# Side-chain substitutions in a minibinder against a Bacteroidota BRCT domain-containing protein

Target sequence: MLKGLEDSKKVPFERVLFAIGIRYVGETVAKKLARHFKNIDAIKSASFEELIAADEIGDKIAESILHFFTVEQNQQLIENLKEIGLQFSLSEQQLENRSEKLAGLTFVVSGVFTLFSRDELKNLIEQNGGKVSGSISKKTSYIVAGENMGPSKLEKATELGVKIIDEHQFSGMVG

Starting binder: MSEEEKEKEKEKFLKIIAKKLAKEDPAGIEKGMTRFYMLFQESGYSFSYKDFEKEIQKYIKEIKEKEKKKKKKQ

Predicted complex (target, then binder):
Amino acid sequence: MLKGLEDSKKVPFERVLFAIGIRYVGETVAKKLARHFKNIDAIKSASFEELIAADEIGDKIAESILHFFTVEQNQQLIENLKEIGLQFSLSEQQLENRSEKLAGLTFVVSGVFTLFSRDELKNLIEQNGGKVSGSISKKTSYIVAGENMGPSKLEKATELGVKIIDEHQFSGMVG
Amino acid sequence: MSEEEKEKEKEKFLKIIAKKLAKEDPAGIEKGMTRFYMLFQESGYSFSYKDFEKEIQKYIKEIKEKEKKKKKKQ
């Protein structure tokens, strides 16, 4: 409890990275950058080729990132934010939760859950090497189904032979 | 952290944001205001968006007036 109160002030690196306003780097891209490079110094030191190797980072975004770090005012912004305690690296907890247990698997998350939020489930899938899709296809490995999953998605999953698991079964796969 | 130390950190944070935004055009200020407000709130500071914006614009004005005075002395 007491540690949790202090930890509630520690904004994740990806949120800080989004806020500093690198052109073309939105919330999703900031999360991909943070996960790939782990800290701001790695991003700053990355070559163009290393940047485009990261998921969803293309030429335009990579050029924007390189340019951002050539501007002294942006460097000063980062240092000032570090001084007031903002995090510019993934936490130990974030690093410890990464695995490849779900590598090669594609998931659809549908419905309302009790153990996890939808966002938490999507994060867990990605942290363990899996992919999240918004729609059911022949490439879908599993549907993580919660309450109120629509009947059309259930019918489509059945027709395609896609396995349906609940959040408890999913937890066991990463657990 | 004491209440006084937290208030000083809040003021420092606001000034850092204002310094960054003072160099932006109006569109950049608007976009940055929203992104920094989200970060400010997530960092544990309780401030309405309207009050946050008002304070940031105040500091931007102060920064620009200070630069104007400096140019006059030269």

All structures and binding effects described here are computed estimates that would need experimental confirmation.

## I16L+F36M+M38Q

This set is predicted to underperform the parent, here the starting binder, by a wide margin. In the parent, Ile16 on helix 1 packs against target Asn80, Leu81 and Ile84. On helix 2, Phe36 rests on target Ala19 and Leu77, while Met38 grazes Arg15 and Glu27. The mutant has no reliable pose. Reshaping two hydrophobic contacts may be responsible, but the three effects cannot be separated.

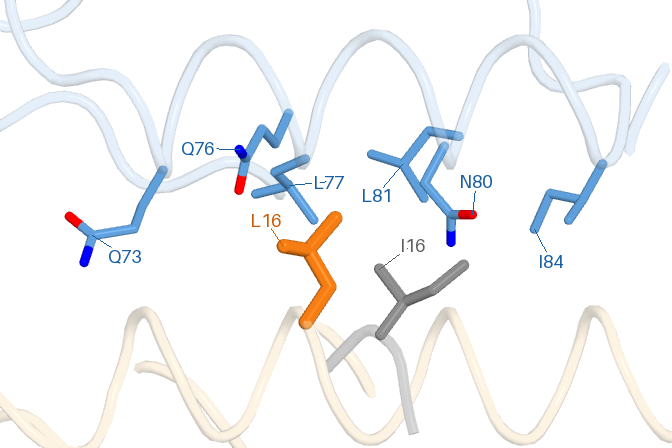
The I16L site, with the old side chain in gray, the new one in orange and target residues, including Asn80, Leu81 and Ile84, in blue. Each close-up shows one of several predicted models, with close polar atoms joined by dashes; the description keeps to bonds found in a majority of the models.

## K6W+K20V+R35M

Predicted affinity after these substitutions stands far below the parent's. Binder Lys6 has no lasting contact to lose. Lys20, on helix 1, hydrogen-bonds to target Asn74 and lies against Leu77, and Arg35, on helix 2, packs on target Phe18 and bonds to its backbone. Neither valine nor methionine has a side-chain hydrogen-bond donor, which may be why no convincing complex emerges.

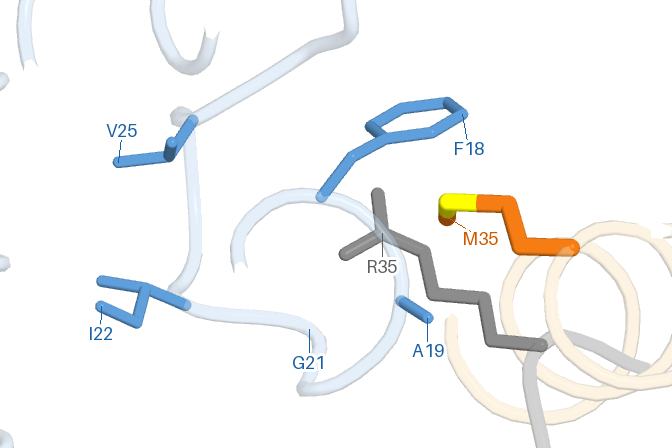
R35M beside target Phe18, Ala19, Gly21, Ile22 and Val25.

## K20L

Carrying K20L alone, the modelled complex appears much less stable than the parent's, and the binder's placement becomes uncertain. Leucine could supply hydrocarbon for target Leu77, but it cannot reproduce lysine's hydrogen bond to Asn74. The site seems to need a long side chain with a polar tip.

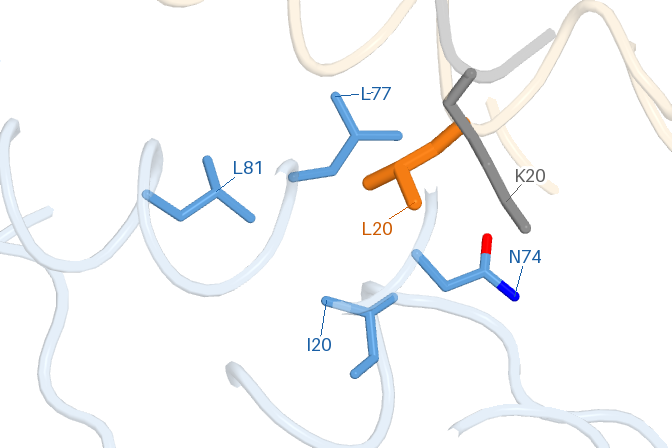
K20L with target Ile20, Asn74, Leu77 and Leu81.

## E9D+F13W+L39I

Between this mutant and the parent, the predicted advantage goes heavily to the parent. Binder Glu9 only brushes target Ile84, but Phe13 packs against Leu81, Ile84 and Leu86, and Leu39 against Val11, Val16, Ala19 and Leu86. No dependable pose is found. A larger ring and a shifted branch point could each spoil a close fit, even though both side chains remain hydrophobic.

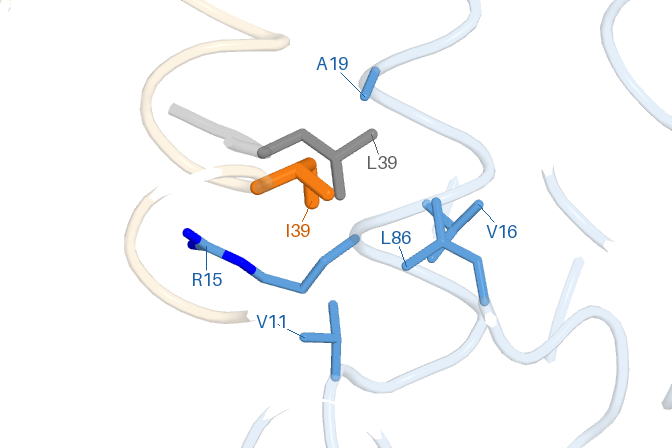
L39I among target Val11, Arg15, Val16, Ala19 and Leu86.

## E30R

This substitution is predicted to roughly match the parent and is not kept. Neither glutamate nor arginine at this helix 2 position makes lasting contact with the target, which probably explains why even a charge reversal matters so little.

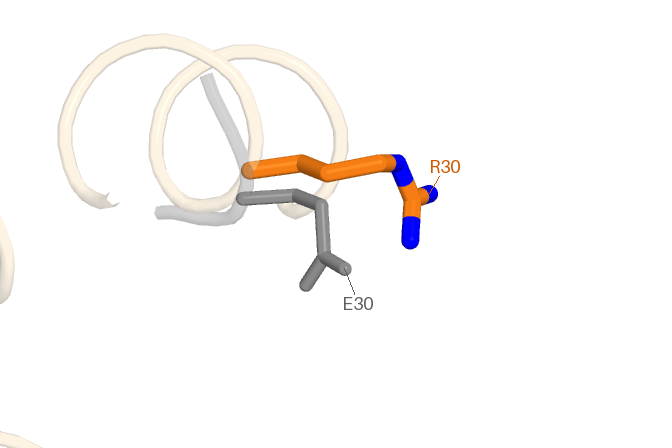
E30R, with no target residue near enough to be drawn.

## F13N

Computed affinity after F13N falls far below that of the parent, and the mutant has no well-defined pose. Asparagine is small and polar, a poor replacement for a ring lying against target Leu81, Ile84 and Leu86. The loss suggests that binder Phe13 is a hydrophobic anchor.

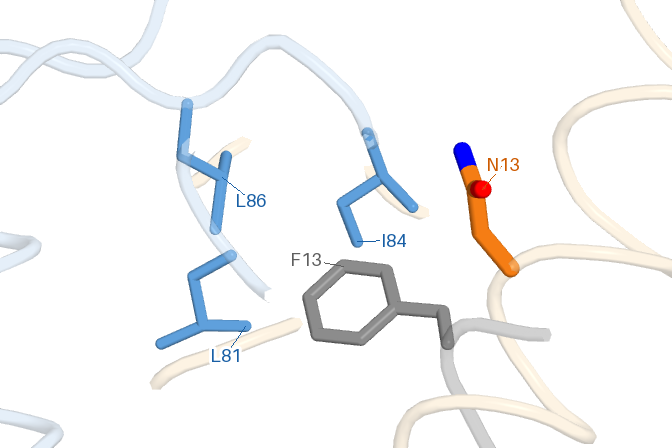
F13N laid onto the parent's pose, with target Leu81, Ile84 and Leu86.

## E42F

With E42F, the modelled complex appears far less stable than the parent's. Glu42, on helix 2, forms a salt bridge with target Arg15, whereas phenylalanine packs against Val11 and Arg15. Binder Arg35 also loses its hydrogen bond to the backbone of target Phe18. The new packing apparently fails to make up for these changes, perhaps because the rigid ring disturbs how the helix sits.

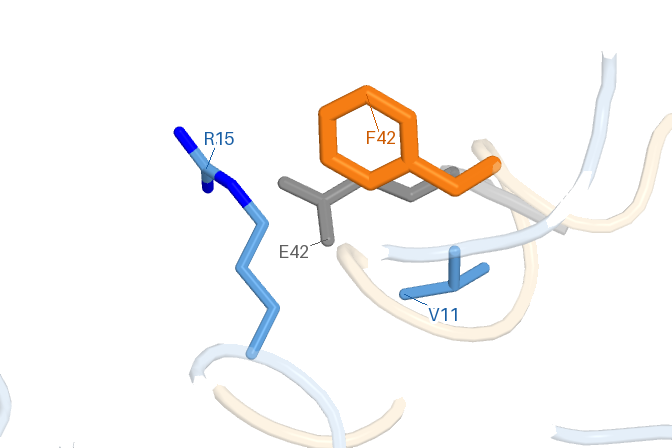
E42F next to target Val11 and Arg15.

## E9L

Set against the parent, E9L has the advantage in predicted binding. On helix 1, a glutamate that scarcely reaches target Ile84 becomes a leucine that packs against it. Replacing a charge with hydrocarbon plausibly extends the nonpolar contact that binder Phe13 and Ile16 already make there. This mutant becomes the parent.

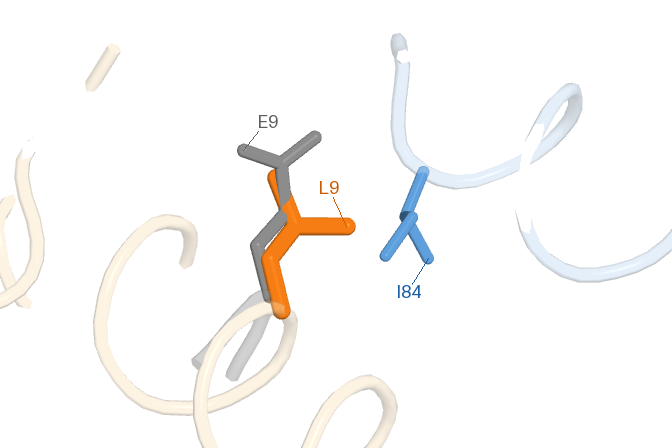
E9L beside target Ile84.

## F13W

This mutant is predicted to fall far short of the new parent. Tryptophan retains packing on target Ile84 and Leu86 but loses Leu81. Binder Lys12 also loses its salt bridge to target Glu83, although binder Phe36 picks up contact with target Leu77. Since asparagine fares badly too, position 13 seems to need phenylalanine's size and shape as well as its hydrophobicity.

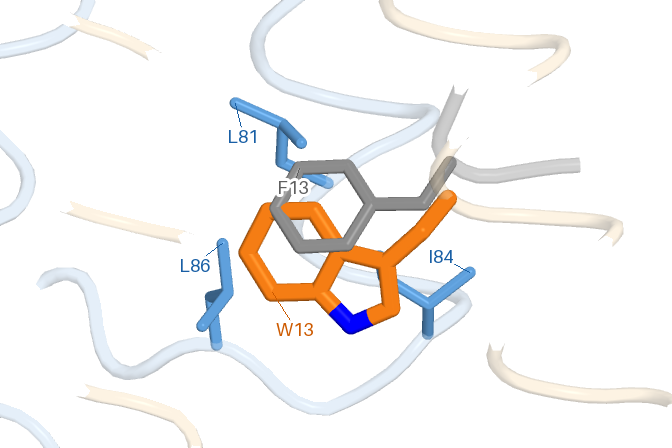
F13W against target Leu81, Ile84 and Leu86.

## K20G

Expected affinity after K20G stands far below the parent's, with no trustworthy pose. Removing the side chain takes away both the hydrogen bond to target Asn74 and the packing on Leu77. Glycine also tends to destabilize helices, which may add to the cost.

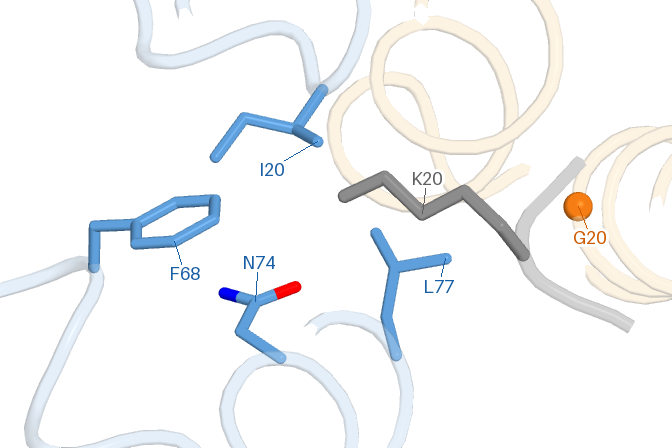
K20G laid onto the parent's pose, with target Ile20, Phe68, Asn74 and Leu77.

## M38R

Carrying M38R, the modelled complex appears about as stable as the parent's. Where methionine lightly touches target Arg15 and Glu27, arginine forms a salt bridge with Glu27 but brings its positive charge close to Arg15. Attraction and repulsion may cancel, and the parent keeps Met38.

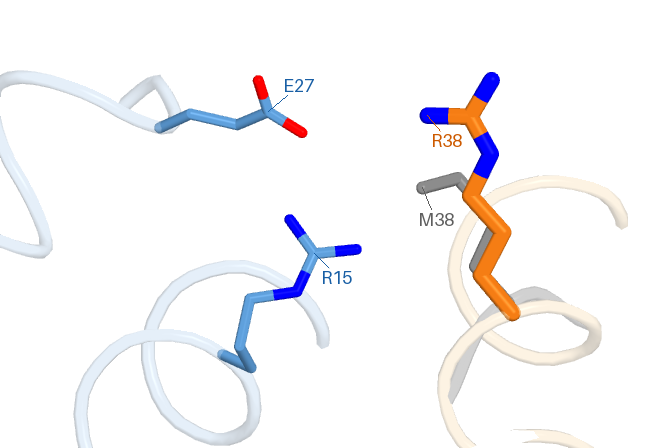
M38R with target Arg15 and Glu27.

## E42M

In predicted binding, E42M and the parent are roughly tied. Methionine trades the salt bridge to target Arg15 for packing on Val11 and Arg15. Binder Met1 and Ser43 gain contacts with target Leu5 and Ser8, respectively, while binder Ile16 loses target Ile84 and binder Leu39 loses target Val11. The salt bridge thus looks replaceable, and phenylalanine's poor showing here may owe more to its bulk and rigidity. Glu42 stays.

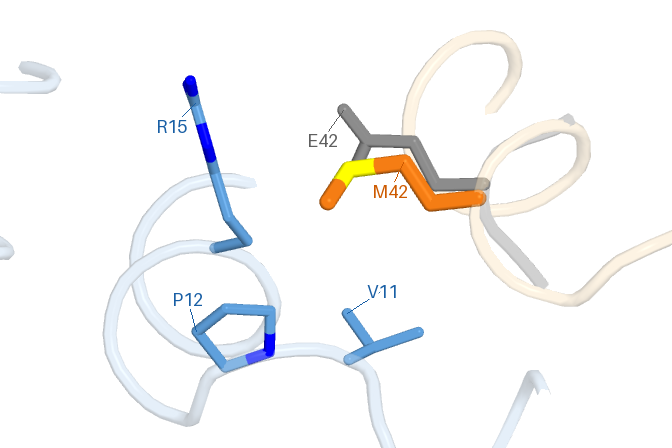
E42M near target Val11, Pro12 and Arg15.

## L39F

L39F is predicted to underperform the parent severely. Phenylalanine meets the same target residues as leucine (Val11, Val16, Ala19 and Leu86), but the binder shifts, and its Met1 comes to rest on target Glu6. The ring is probably too large to fit without displacing helix 2. Keeping the same neighbours does not guarantee the same fit.

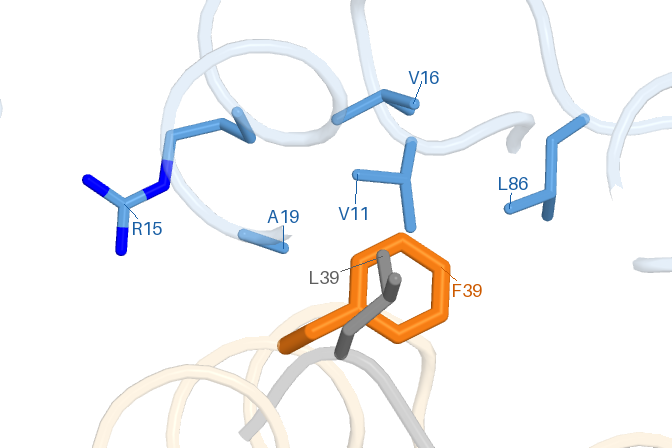
L39F among target Val11, Arg15, Val16, Ala19 and Leu86.

## K23R+F36Y+L39F

Predicted affinity for this mutant lies far below that of the parent, and its pose is unresolved. In the parent, Lys23 on helix 1 just reaches target Gln73, and Phe36 packs on target Ala19, where tyrosine's hydroxyl could be awkward. However, L39F is very costly by itself, so little can be concluded about the other two substitutions.

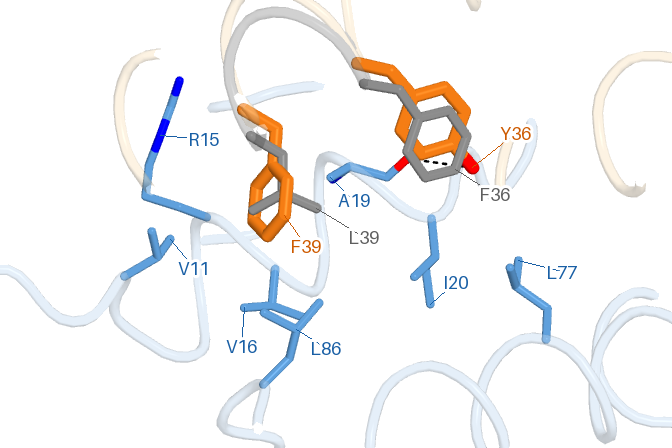
L39F and F36Y with target residues including Val11, Val16, Ala19, Leu77 and Leu86.

## S43L

With S43L, the modelled complex appears less stable than the parent's. Serine, on helix 2, has only glancing contact with target Val11 and Leu86. Leucine packs on both, and binder Glu42 adds packing on target Arg15. These contacts look favorable and do not explain the decline.

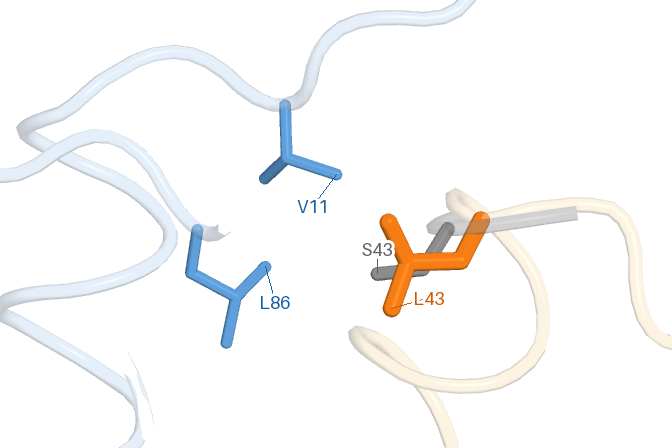
S43L beside target Val11 and Leu86.

## K20R

Compared with the parent, K20R holds the predicted advantage. Arginine preserves the hydrogen bond to target Asn74 and the packing on Leu77, and adds a bond to the backbone of target Ile20. Binder Arg35 moves its backbone bond from target Phe18 to Ala19 and packs on Gly21, while binder Phe36 gains contact with target Leu77.

Arginine appears to supply the reach and hydrogen-bond donors that leucine, valine and glycine lack, and its broad guanidinium group can engage more partners than lysine's amine. The mutant, carrying E9L+K20R, becomes the parent.

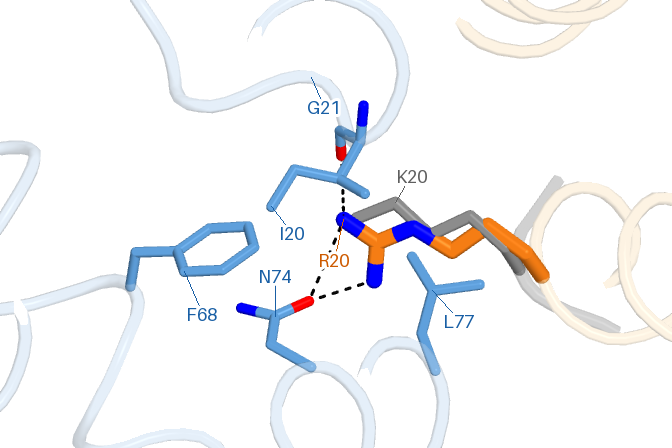
K20R with target Ile20, Gly21, Phe68, Asn74 and Leu77.

## K23M+G32L+S43M

This set is predicted to outperform the parent and is carried forward. Met23 packs on target Gln73, as Lys23 does in the current parent. On helix 2, Leu32 lightly touches target Ala19, Ile20 and Gly21, where glycine has no steady contact, and Met43 turns serine's marginal contact with target Leu86 into packing.

Binder Arg20 gains packing on target Gln73, and binder Arg35 now bonds to the backbone of target Phe18 and Val25 in place of Ala19. The salt bridge from binder Lys12 to target Glu83 is lost, as is binder Leu39's contact with target Val16. Replacing glycine may steady the helix, and flexible methionine may suit position 43 better than leucine, but no single substitution can be credited.

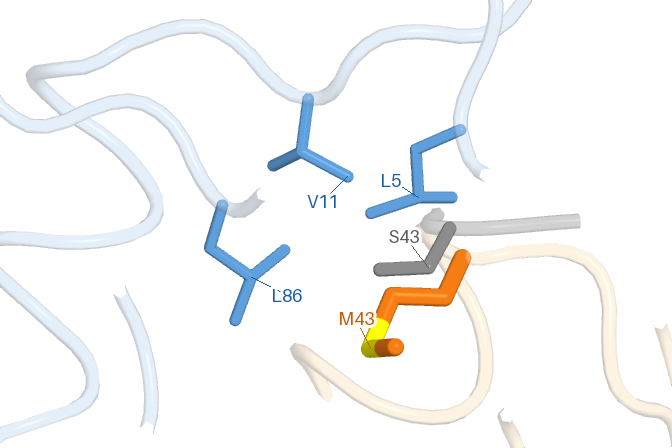
S43M near target Leu5, Val11 and Leu86.

## The resulting design

The best design overall carries E9L+K20R+K23M+G32L+S43M. It is predicted to bind far better than the starting binder, with a confidently modelled interface.

Final binder: MSEEEKEKLKEKFLKIIAKRLAMEDPAGIEKLMTRFYMLFQEMGYSFSYKDFEKEIQKYIKEIKEKEKKKKKKQ

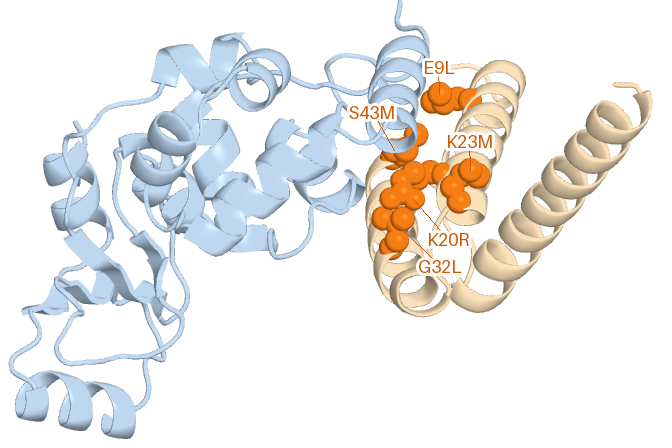
The whole final complex, with the target in pale blue, the binder in pale orange and side chains that differ from the start as orange spheres.

## What the predictions favor against this target

The predictions favor closely fitted hydrophobic side chains on both helices. On helix 1, Leu9, Phe13 and Ile16 cover target Ile84, with the latter two also meeting Leu81. On helix 2, Phe36 meets target Leu77, Leu39 meets Val11 and Ala19, and Met43 meets Leu86. Single substitutions support leucine at 9, phenylalanine at 13 and leucine at 39, while the other choices are tested only in combination.

Long hydrogen-bond donors complement this packing. Arginine is favored at binder position 20, where it bonds to target Asn74 and lies against Gln73 and Leu77. Binder Arg35 engages the target backbone at Phe18 and Val25, though it is never changed alone. Opposite target Arg15, binder position 42 accepts glutamate or methionine, and positions 30 and 38 tolerate arginine without predicted gain.

The substitutions to avoid, on these predictions, are a small polar residue or tryptophan at 13, a short or purely nonpolar residue at 20, phenylalanine at 39 or 42, and leucine at 43. Added bulk is favored only where it fits without unsettling the existing contacts.